Substitutions in a nanobody against a Heimdallarchaeota Rieske domain protein

The surface covered by this nanobody (VHH) was a patch of beta strands and adjoining loops on a Rieske domain-containing protein from unclassified Candidatus Heimdallarchaeota. The strands offered hydrophobic side chains, threonines and a histidine, while the loops carried several acidic residues. All structures and binding outcomes here came from computation, and none was measured.

Target sequence: MGFIPVIHMTELVKVGNISDFKENELTSFNVEGIELMGTIIDGQYHVTSRICSHKYFDLTKGHYADGFVTCTLHTSIFNIESGDALNPPATENIEIYQTVIENDFVYINIA

Starting nanobody: DVQLVESGGGLVQPGGSLRLSCAASESISDGYVLAWYRQGPGEQRELVAVITSILIISYADSVKGRFTISRDNAKNMVYLLMSNLRPEDTAVYYCNRGSRRPWGQGTQVTVSS

In silico complex, binder last:
């Protein structure tokens, strides 16, 4: 194990194969009851919640390009890399997850 | 890969106006999210304004009501109209395709009396 020992706060959960992720396109995942989405930005794997923080809406059904997703229900924009909600009516960020790549699989830390 | 070249920066007095331009090397019609960022001396680069291909726009709180982003897909141009400029708006301004790398050279805006 090549990680800094974070004794009880780290739990890695497999999301999917690296081949499930696409440049400039969102892919849906459901992992241990968590509704997630993932993409590749500049060769890096990103995983976030796929549920709009304002109202229930699957962001993979919104408009996505170039690192930004728009919830087309109420037109809030989120930055996929930071999770930031950029404009009302959403005011809370979406959850982002640290990713780890191992043996062609993408894992996230859910602790 | 699209190349984006910023222009229109310069020295301007507080309260003044300036229009930045960004020329794209290829069509920006559908599909591109376009954004202006800025980086002041010793600061991190920050998002200033974003315009999606479906014309949804967001601005940083620090520039709302003073700056206007627009796109002219027919001319492959993105603009940032800056009004009521303040010294804290002094920065290198970058036009970019969303958050994607690499970044261009930017255009310097200096607001000083």
């Amino acid at each position: 194990m090549g990680f800094i020992p974070v004794i009880h706060m780290t739990e890695l959960v497999k999301v999917g194969n690296i081949s499930d992720f696409k440049e400039n396109e969102l892919t849906s995942f459901n992992v241990e009851g968590i509704e997630l989405m993932g993409t590749i930005i500049d060769g890096q794997y990103h995983v976030t919640s796929r549920i709009c923080s304002h109202k229930y809406f699957d962001l993979t059904k919104g408009h996505y390009a170039d690192g930004f997703v728009t919830c087309t229900l109420h037109t809030s924009i989120f930055n996929i890399e930071s999770g930031d909600a950029l404009n009302p009516p959403a005011t809370e960020n979406i959850e982002i997850y640290q990713t780890v790549i191992e043996n062609d699989f993408v894992y996230i830390n859910i602790a | 890969d699209v190349q984006l070249v910023e222009s229109g920066g310069g020295l301007v007095q507080p309260g003044g106006s300036l229009r930045l331009s960004c020329a794209a090397s290829e069509s920006i019609s559908d599909g591109y999210v376009l954004a202006w960022y800025r980086q002041g001396p010793g600061e991190q680069r920050e998002l200033v304004a974003v315009i999606t291909s479906i014309l949804i726009i967001s601005y940083a709180d620090s520039v709302k009501g003073r700056f206007t982003i627009s796109r002219d897909n027919a001319k492959n141009m993105v603009y940032l109209l800056m009004s009521n400029l303040r010294p804290e708006d002094t920065a290198v301004y970058y036009c970019n395709r969303g958050s994607r790398r690499p970044w261009g050279q930017g255009t310097q805006v200096t607001v000083s009396s």

Numbering is sequential along each chain, with no antibody scheme applied. In the starting model, the binder's CDR2 lay over the target's strands: S53 and I54 met H63, I56 rested against T70, T75 and I77, and S58 reached L86 and N87. Binder V33 in CDR1 and L47 in the framework both leaned on target F68. CDR3 faced the acidic loops, with R97, S99 and R100 around target D66 and R101 paired with target D42. Every substitution below was in the binder.

Round 1. L55G+S99G was built from the starting design and was predicted to be the weaker binder. Position 55 in CDR2 had no lasting target contact with either side chain. In CDR3, S99 had hydrogen bonded to target E81 and paired its backbone with that of D66, and glycine kept neither interaction. The pose moved, with binder L47 leaving target F68 and L86 for N87, and binder V50 reaching I77. The missing hydroxyl and the extra flexibility of two glycines were both plausible causes. I refer to the starting design as the best design so far at this stage.

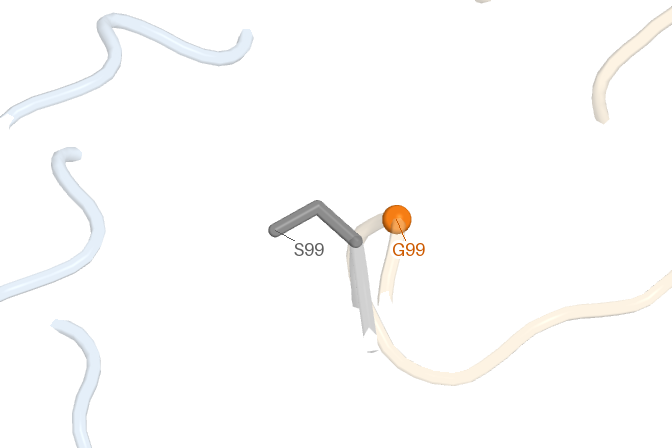
S99G, with the old binder laid onto the new pose and no target residue near enough to draw; close-ups show old side chains in gray, new ones in orange and target residues in blue. Dashes in these pictures mark polar contacts in a single prediction; only those that persist from model to model count as bonds in the text.

Round 2. With G98S+R100S in CDR3, predicted binding appeared diminished. R100 had lain against target D66, whereas S100 hydrogen bonded to E81, and S98 only grazed its target neighbors. Binder R101 gained a salt bridge to E23 but lost its backbone bond to D42, and the backbone pairing of binder S99 with D66 disappeared. The new polar contacts apparently did not make up for a disturbed loop with one less positive charge.

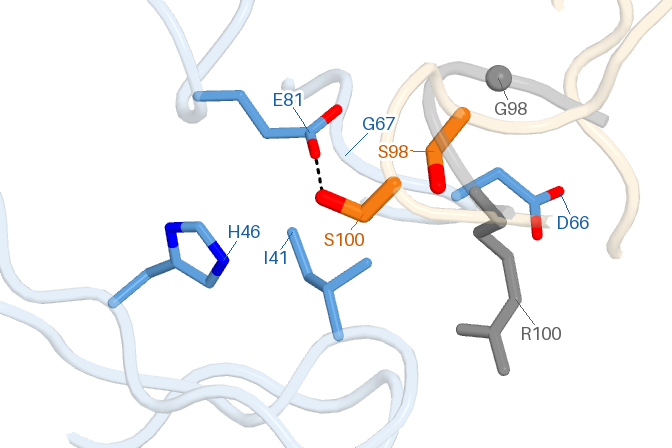
G98S+R100S near target D66, G67 and E81, with the old binder laid onto the new pose.

Round 3. S53T+I54F in CDR2 rendered the binder less potent in the prediction. F54 still lay against target H63, as isoleucine had, but T53 did not keep the serine's hydrogen bond to that histidine. The lost bond was the visible difference, although the added bulk at either position could just as well have been responsible.

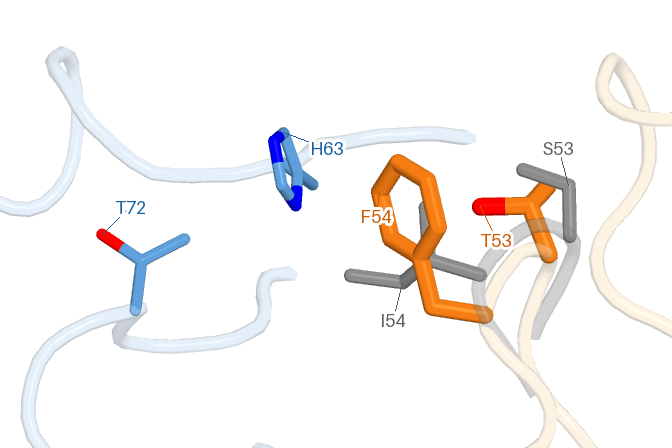
S53T+I54F beside target H63 and T72.

Round 4. The S99D+R100L variant was expected to bind far more weakly than the best design so far. It could not be placed reliably on the target, so there were no new contacts to read. S99 had bonded to target E81 and D66, and R100 had rested against D66. Adding a carboxylate and removing a positive charge beside those acids probably made the electrostatics unfavorable.

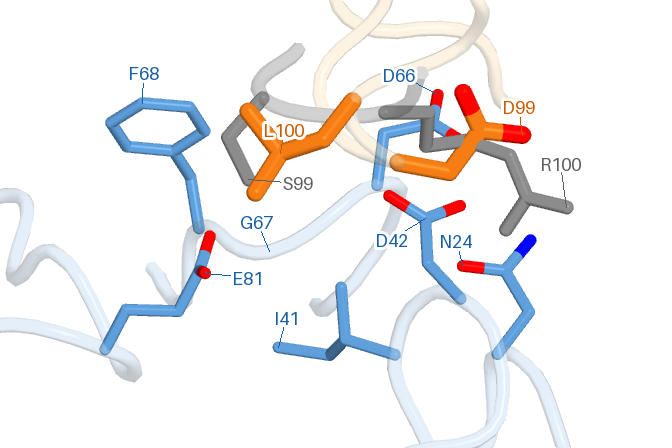
S99D+R100L laid onto the earlier design's pose, near target D42, D66 and E81.

Round 5. S53L+I54S, again built from the starting design, was computed to be much the weaker binder, with no dependable pose. Both original residues had contacted target H63. Leucine could not supply the hydrogen bond of S53, and serine offered little of the packing surface of I54, but the pair did not reveal which change mattered more.

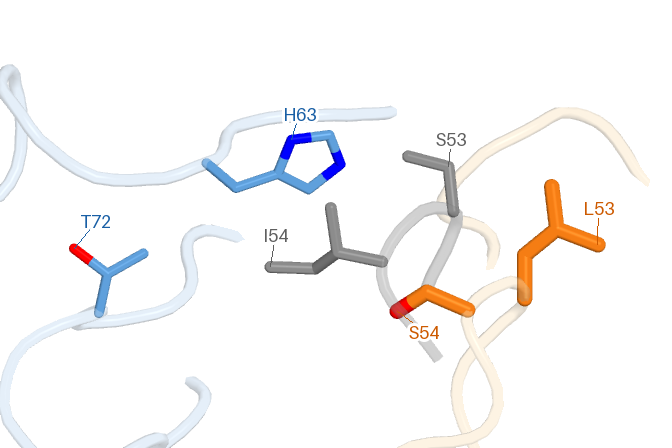
S53L+I54S with target H63 and T72.

Round 6. In the presence of G98L, modelled binding appeared sharply diminished, and no trustworthy complex emerged. G98 had only brushed target D66 and F68, so little direct contact was at stake. More likely, CDR3 needed either the lack of bulk at this spot or a backbone shape that glycine adopts easily.

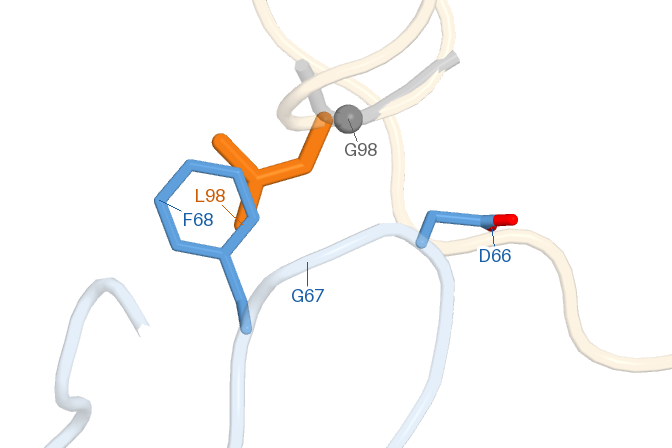
G98L laid onto the earlier design's pose, next to target D66, G67 and F68.

Round 7. S58T+S99Y left the binder far less potent by prediction, and its placement became uncertain. S58 in CDR2 had hydrogen bonded to the backbone of target L86 and nestled against L86 and N87, while S99 had engaged D66 and E81. Both replacements retained a hydroxyl, but tyrosine holds it much farther from the backbone. Crowding at 99 was a reasonable suspicion, though S58T could not be cleared.

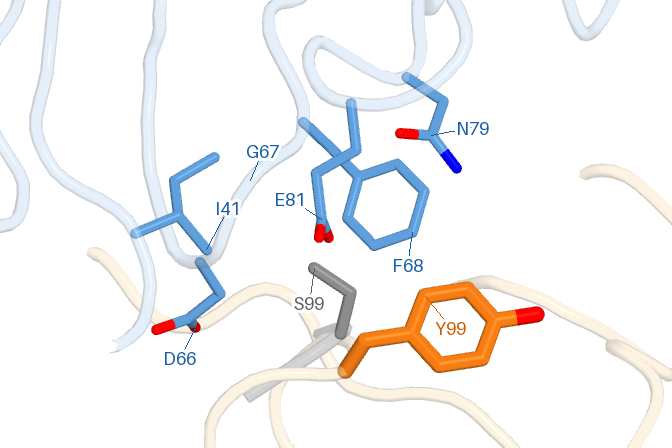
S99Y among target D66, F68, N79 and E81.

Round 8. The I56S+R97Y variant was expected to show much weaker binding than the best design so far. I56 had covered target T70, T75 and I77, and R97 had formed a salt bridge with D66. The variant had no convincing pose to inspect, but serine was presumably too small to cover that strand surface, and tyrosine had no charge to offer the aspartate. Either loss might have been enough.

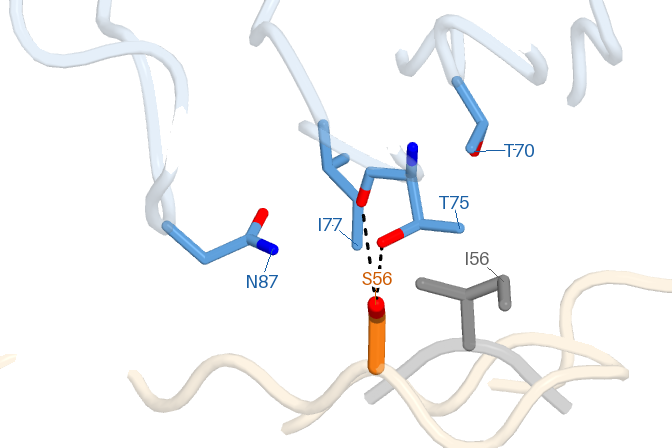
I56S facing target T70, T75, I77 and N87.

Round 9. The Y32R variant, built from the still unchanged starting design, was predicted to be the weaker binder by a wide margin and had no reliable pose. Y32 in CDR1 had made only glancing contact with target D66, so the contacts did not explain the result. The ring may have supported the binder's own loops. Simply putting a positive charge near D66 was evidently not sufficient.

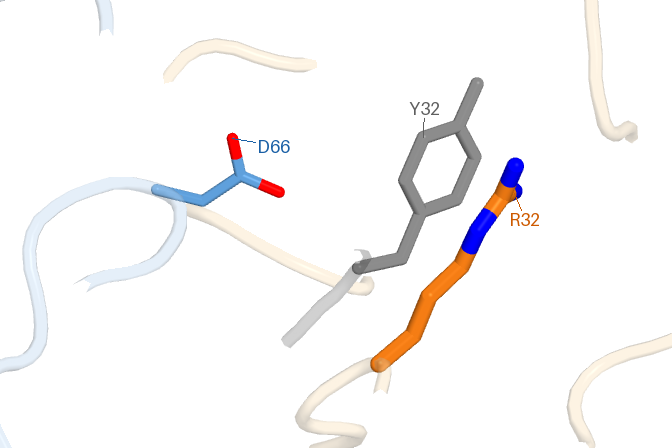
Y32R near target D66.

Round 10. With D30G+G31N in CDR1, predicted binding appeared enhanced, and the pair was carried forward. G31 had scarcely reached target A65 and D66, whereas N31 hydrogen bonded to H63 and to the backbone of Y64. An amide can both donate and accept hydrogen bonds, which suits an exposed strand. Position 30 made no steady contact before or after, but removing its negative charge or loosening the loop may also have helped.

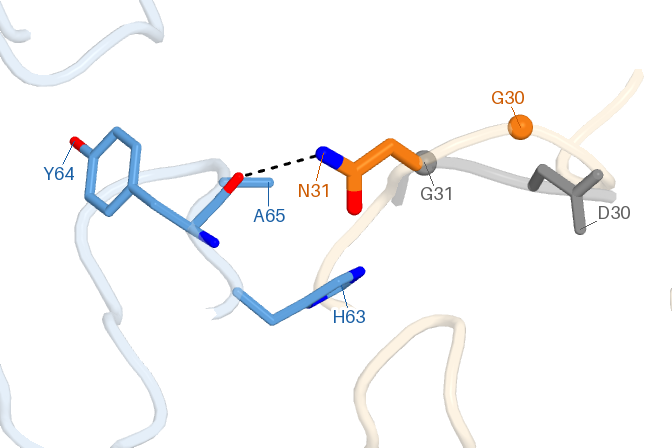
D30G+G31N alongside target H63, Y64 and A65.

Round 11. S99T+R101K in CDR3 rendered the binder more potent in the prediction and joined the round 10 substitutions in the best design so far. T99 preserved the serine's bonds to target E81 and the D66 backbone, and added packing against F68 and E81. K101 kept the backbone bond to D42 but gave up the arginine's salt bridge and packing there. Threonine's extra methyl group looked like the source of the gain, though neither substitution was tested alone.

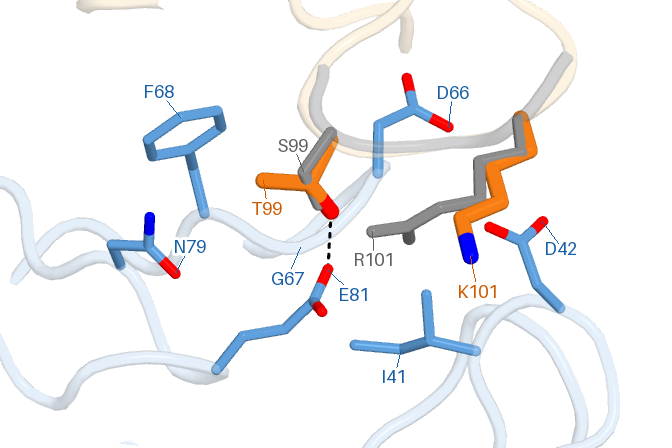
S99T+R101K with target D42, D66, F68 and E81.

Round 12. The V33Y+K101R variant was expected to bind far more weakly than the best design so far. V33 had sat against target A65 and F68, with a backbone bond to D66. Y33 lost that bond while reaching farther, to V69 and I77, and hydrogen bonding to T70 and the H63 backbone. R101 regained the D42 salt bridge but lacked the backbone bond. Meanwhile binder N31 lost its bonds to H63 and Y64, and S53 its bond to H63. Since earlier designs had accommodated R101, the likelier cause was the large ring displacing its neighbors, despite all the contacts it made itself.

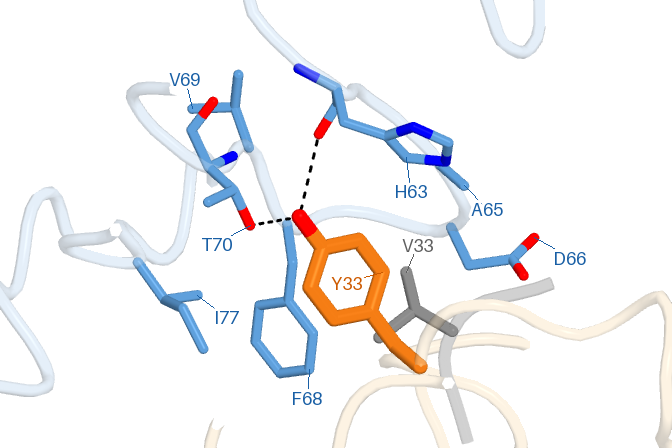
V33Y among target H63, A65, F68, T70 and I77.

Round 13. S53N+I54Q was built from the round 11 design, was predicted to be neither stronger nor weaker, and was not kept. Q54 lay against target H63 much as isoleucine had, while N53 made no steady contact, and binder N31 also lost its bond to H63. These hydrogen bonds to the histidine therefore seemed dispensable here, which cast doubt on the lost S53 bond as the explanation for round 3.

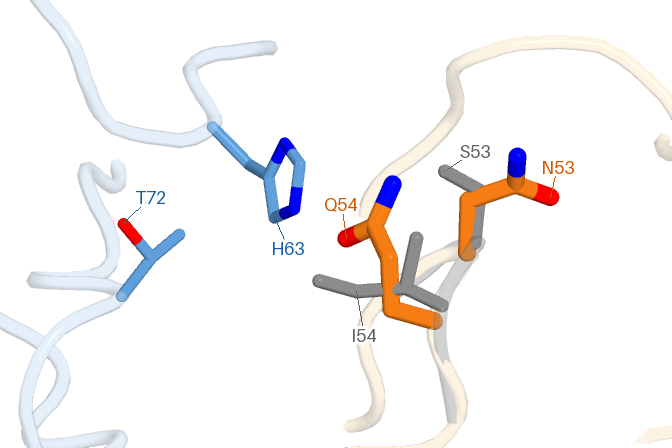
S53N+I54Q next to target H63 and T72.

Round 14. In the presence of V33T, modelled binding appeared enhanced, and this variant became the best design so far. Threonine is nearly the same shape as valine, and it retained both the packing against target A65 and F68 and the backbone bond to D66. It also added a hydrogen bond to the A65 backbone. As the only substitution, it could take the credit, probably because it supplied a polar partner without the bulk of tyrosine.

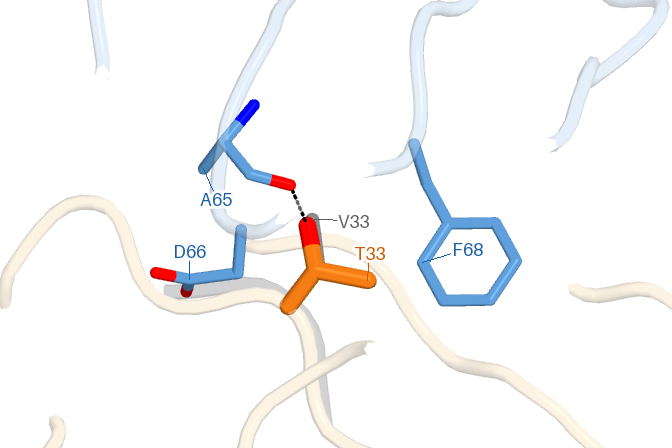
V33T against target A65, D66 and F68.

Round 15. I57T made the binder neither more nor less potent by prediction and was not carried forward. Both side chains at this CDR2 position merely skimmed target I77. Unlike the neighboring I56, the residue lay at the margin of the interface, where polarity apparently mattered little.

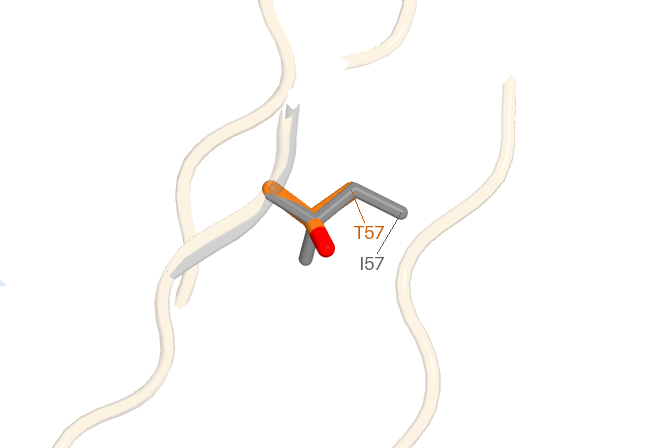
I57T, with no target residue close enough to be drawn.

Round 16. The I54Q+R97M variant was expected to show far weaker binding than the best design so far, and it yielded no credible pose. I54 had contacted target H63, and R97 had lain against D66 in a salt bridge. Methionine offers a long side chain but no charge. Because Q54 had been tolerated in round 13, albeit with different neighbors, suspicion fell mainly on losing the arginine, in agreement with round 8.

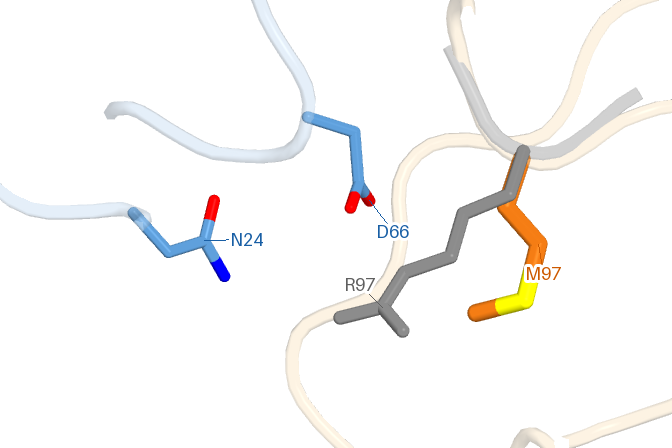
R97M near target N24 and D66.

Round 17. S53M+T99N, built from the round 14 design, was computed to be the weaker binder and was dropped. M53 only brushed target H63, where serine had hydrogen bonded. N99 made just light contact with D42, D66 and E81, losing the threonine's hydrogen bonds and its packing against F68. That fitted a preference for a short hydroxyl side chain at 99, although methionine may have contributed.

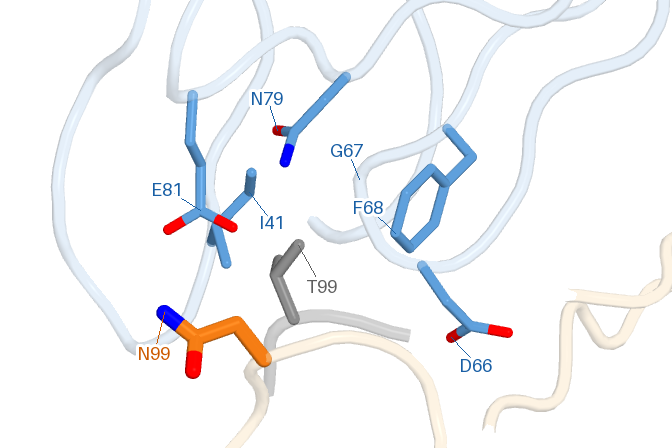
T99N surrounded by target D66, G67, F68 and E81.

Round 18. With S53G, predicted binding appeared unaffected, and the serine was retained. Glycine lost the hydrogen bond to target H63 and hardly reached the histidine at all. This single substitution indicated that the bond contributed little, so the declines in rounds 3, 5 and 17 more plausibly came from the side chains introduced at 53 or from the accompanying substitutions.

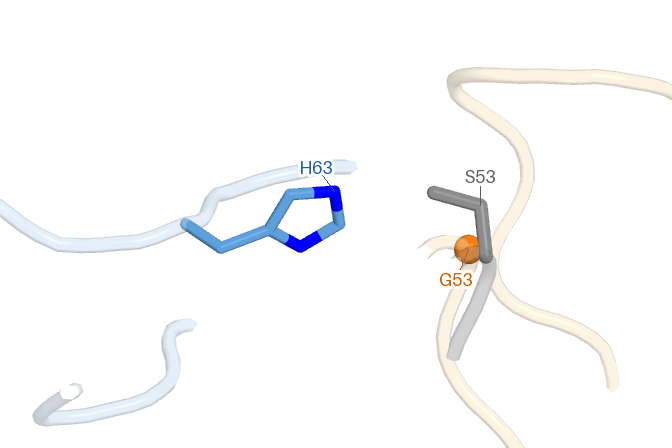
S53G beside target H63.

The best design overall was the one from round 14, carrying D30G+G31N+V33T+S99T+R101K. It was predicted to bind far better than the starting nanobody, and its interface was modelled with confidence.

Final nanobody: DVQLVESGGGLVQPGGSLRLSCAASESISGNYTLAWYRQGPGEQRELVAVITSILIISYADSVKGRFTISRDNAKNMVYLLMSNLRPEDTAVYYCNRGTRKPWGQGTQVTVSS

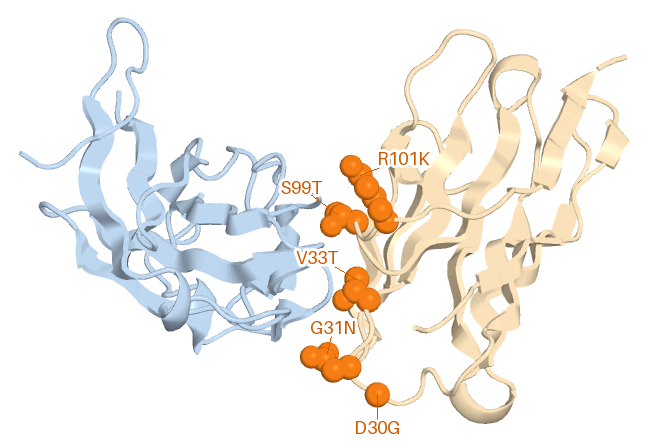
The whole final complex, with the target in pale blue, the binder in pale orange and the side chains that differ from the start as orange spheres.

For this target, the predictions favored a binder that gripped the stretch from H63 to F68 with compact polar side chains. Asparagine at binder position 31 and threonine at 33 bonded to the target backbone, while threonine at 99 bonded to D66 and E81 and leaned on F68. The acidic loops suited a positive CDR3, with R97 paired to D66, R100 to E23 and D66, and K101 holding D42 through its backbone. Binder L47 and V50 supplied hydrophobic cover for F68, I56 did the same for T70, T75 and I77, and S58 bonded to the L86 backbone. Positions 53, 54 and 57 allowed some variation.

The predictions argued against replacing Y32 with arginine or G98 with a bulky residue. They also disfavored a large ring at 33, loss of the charge at 97 or 100, and anything tried at 99 other than serine or threonine, although those lessons came from paired substitutions. Small changes that kept the existing fit and added a hydrogen bond or a little packing fared best.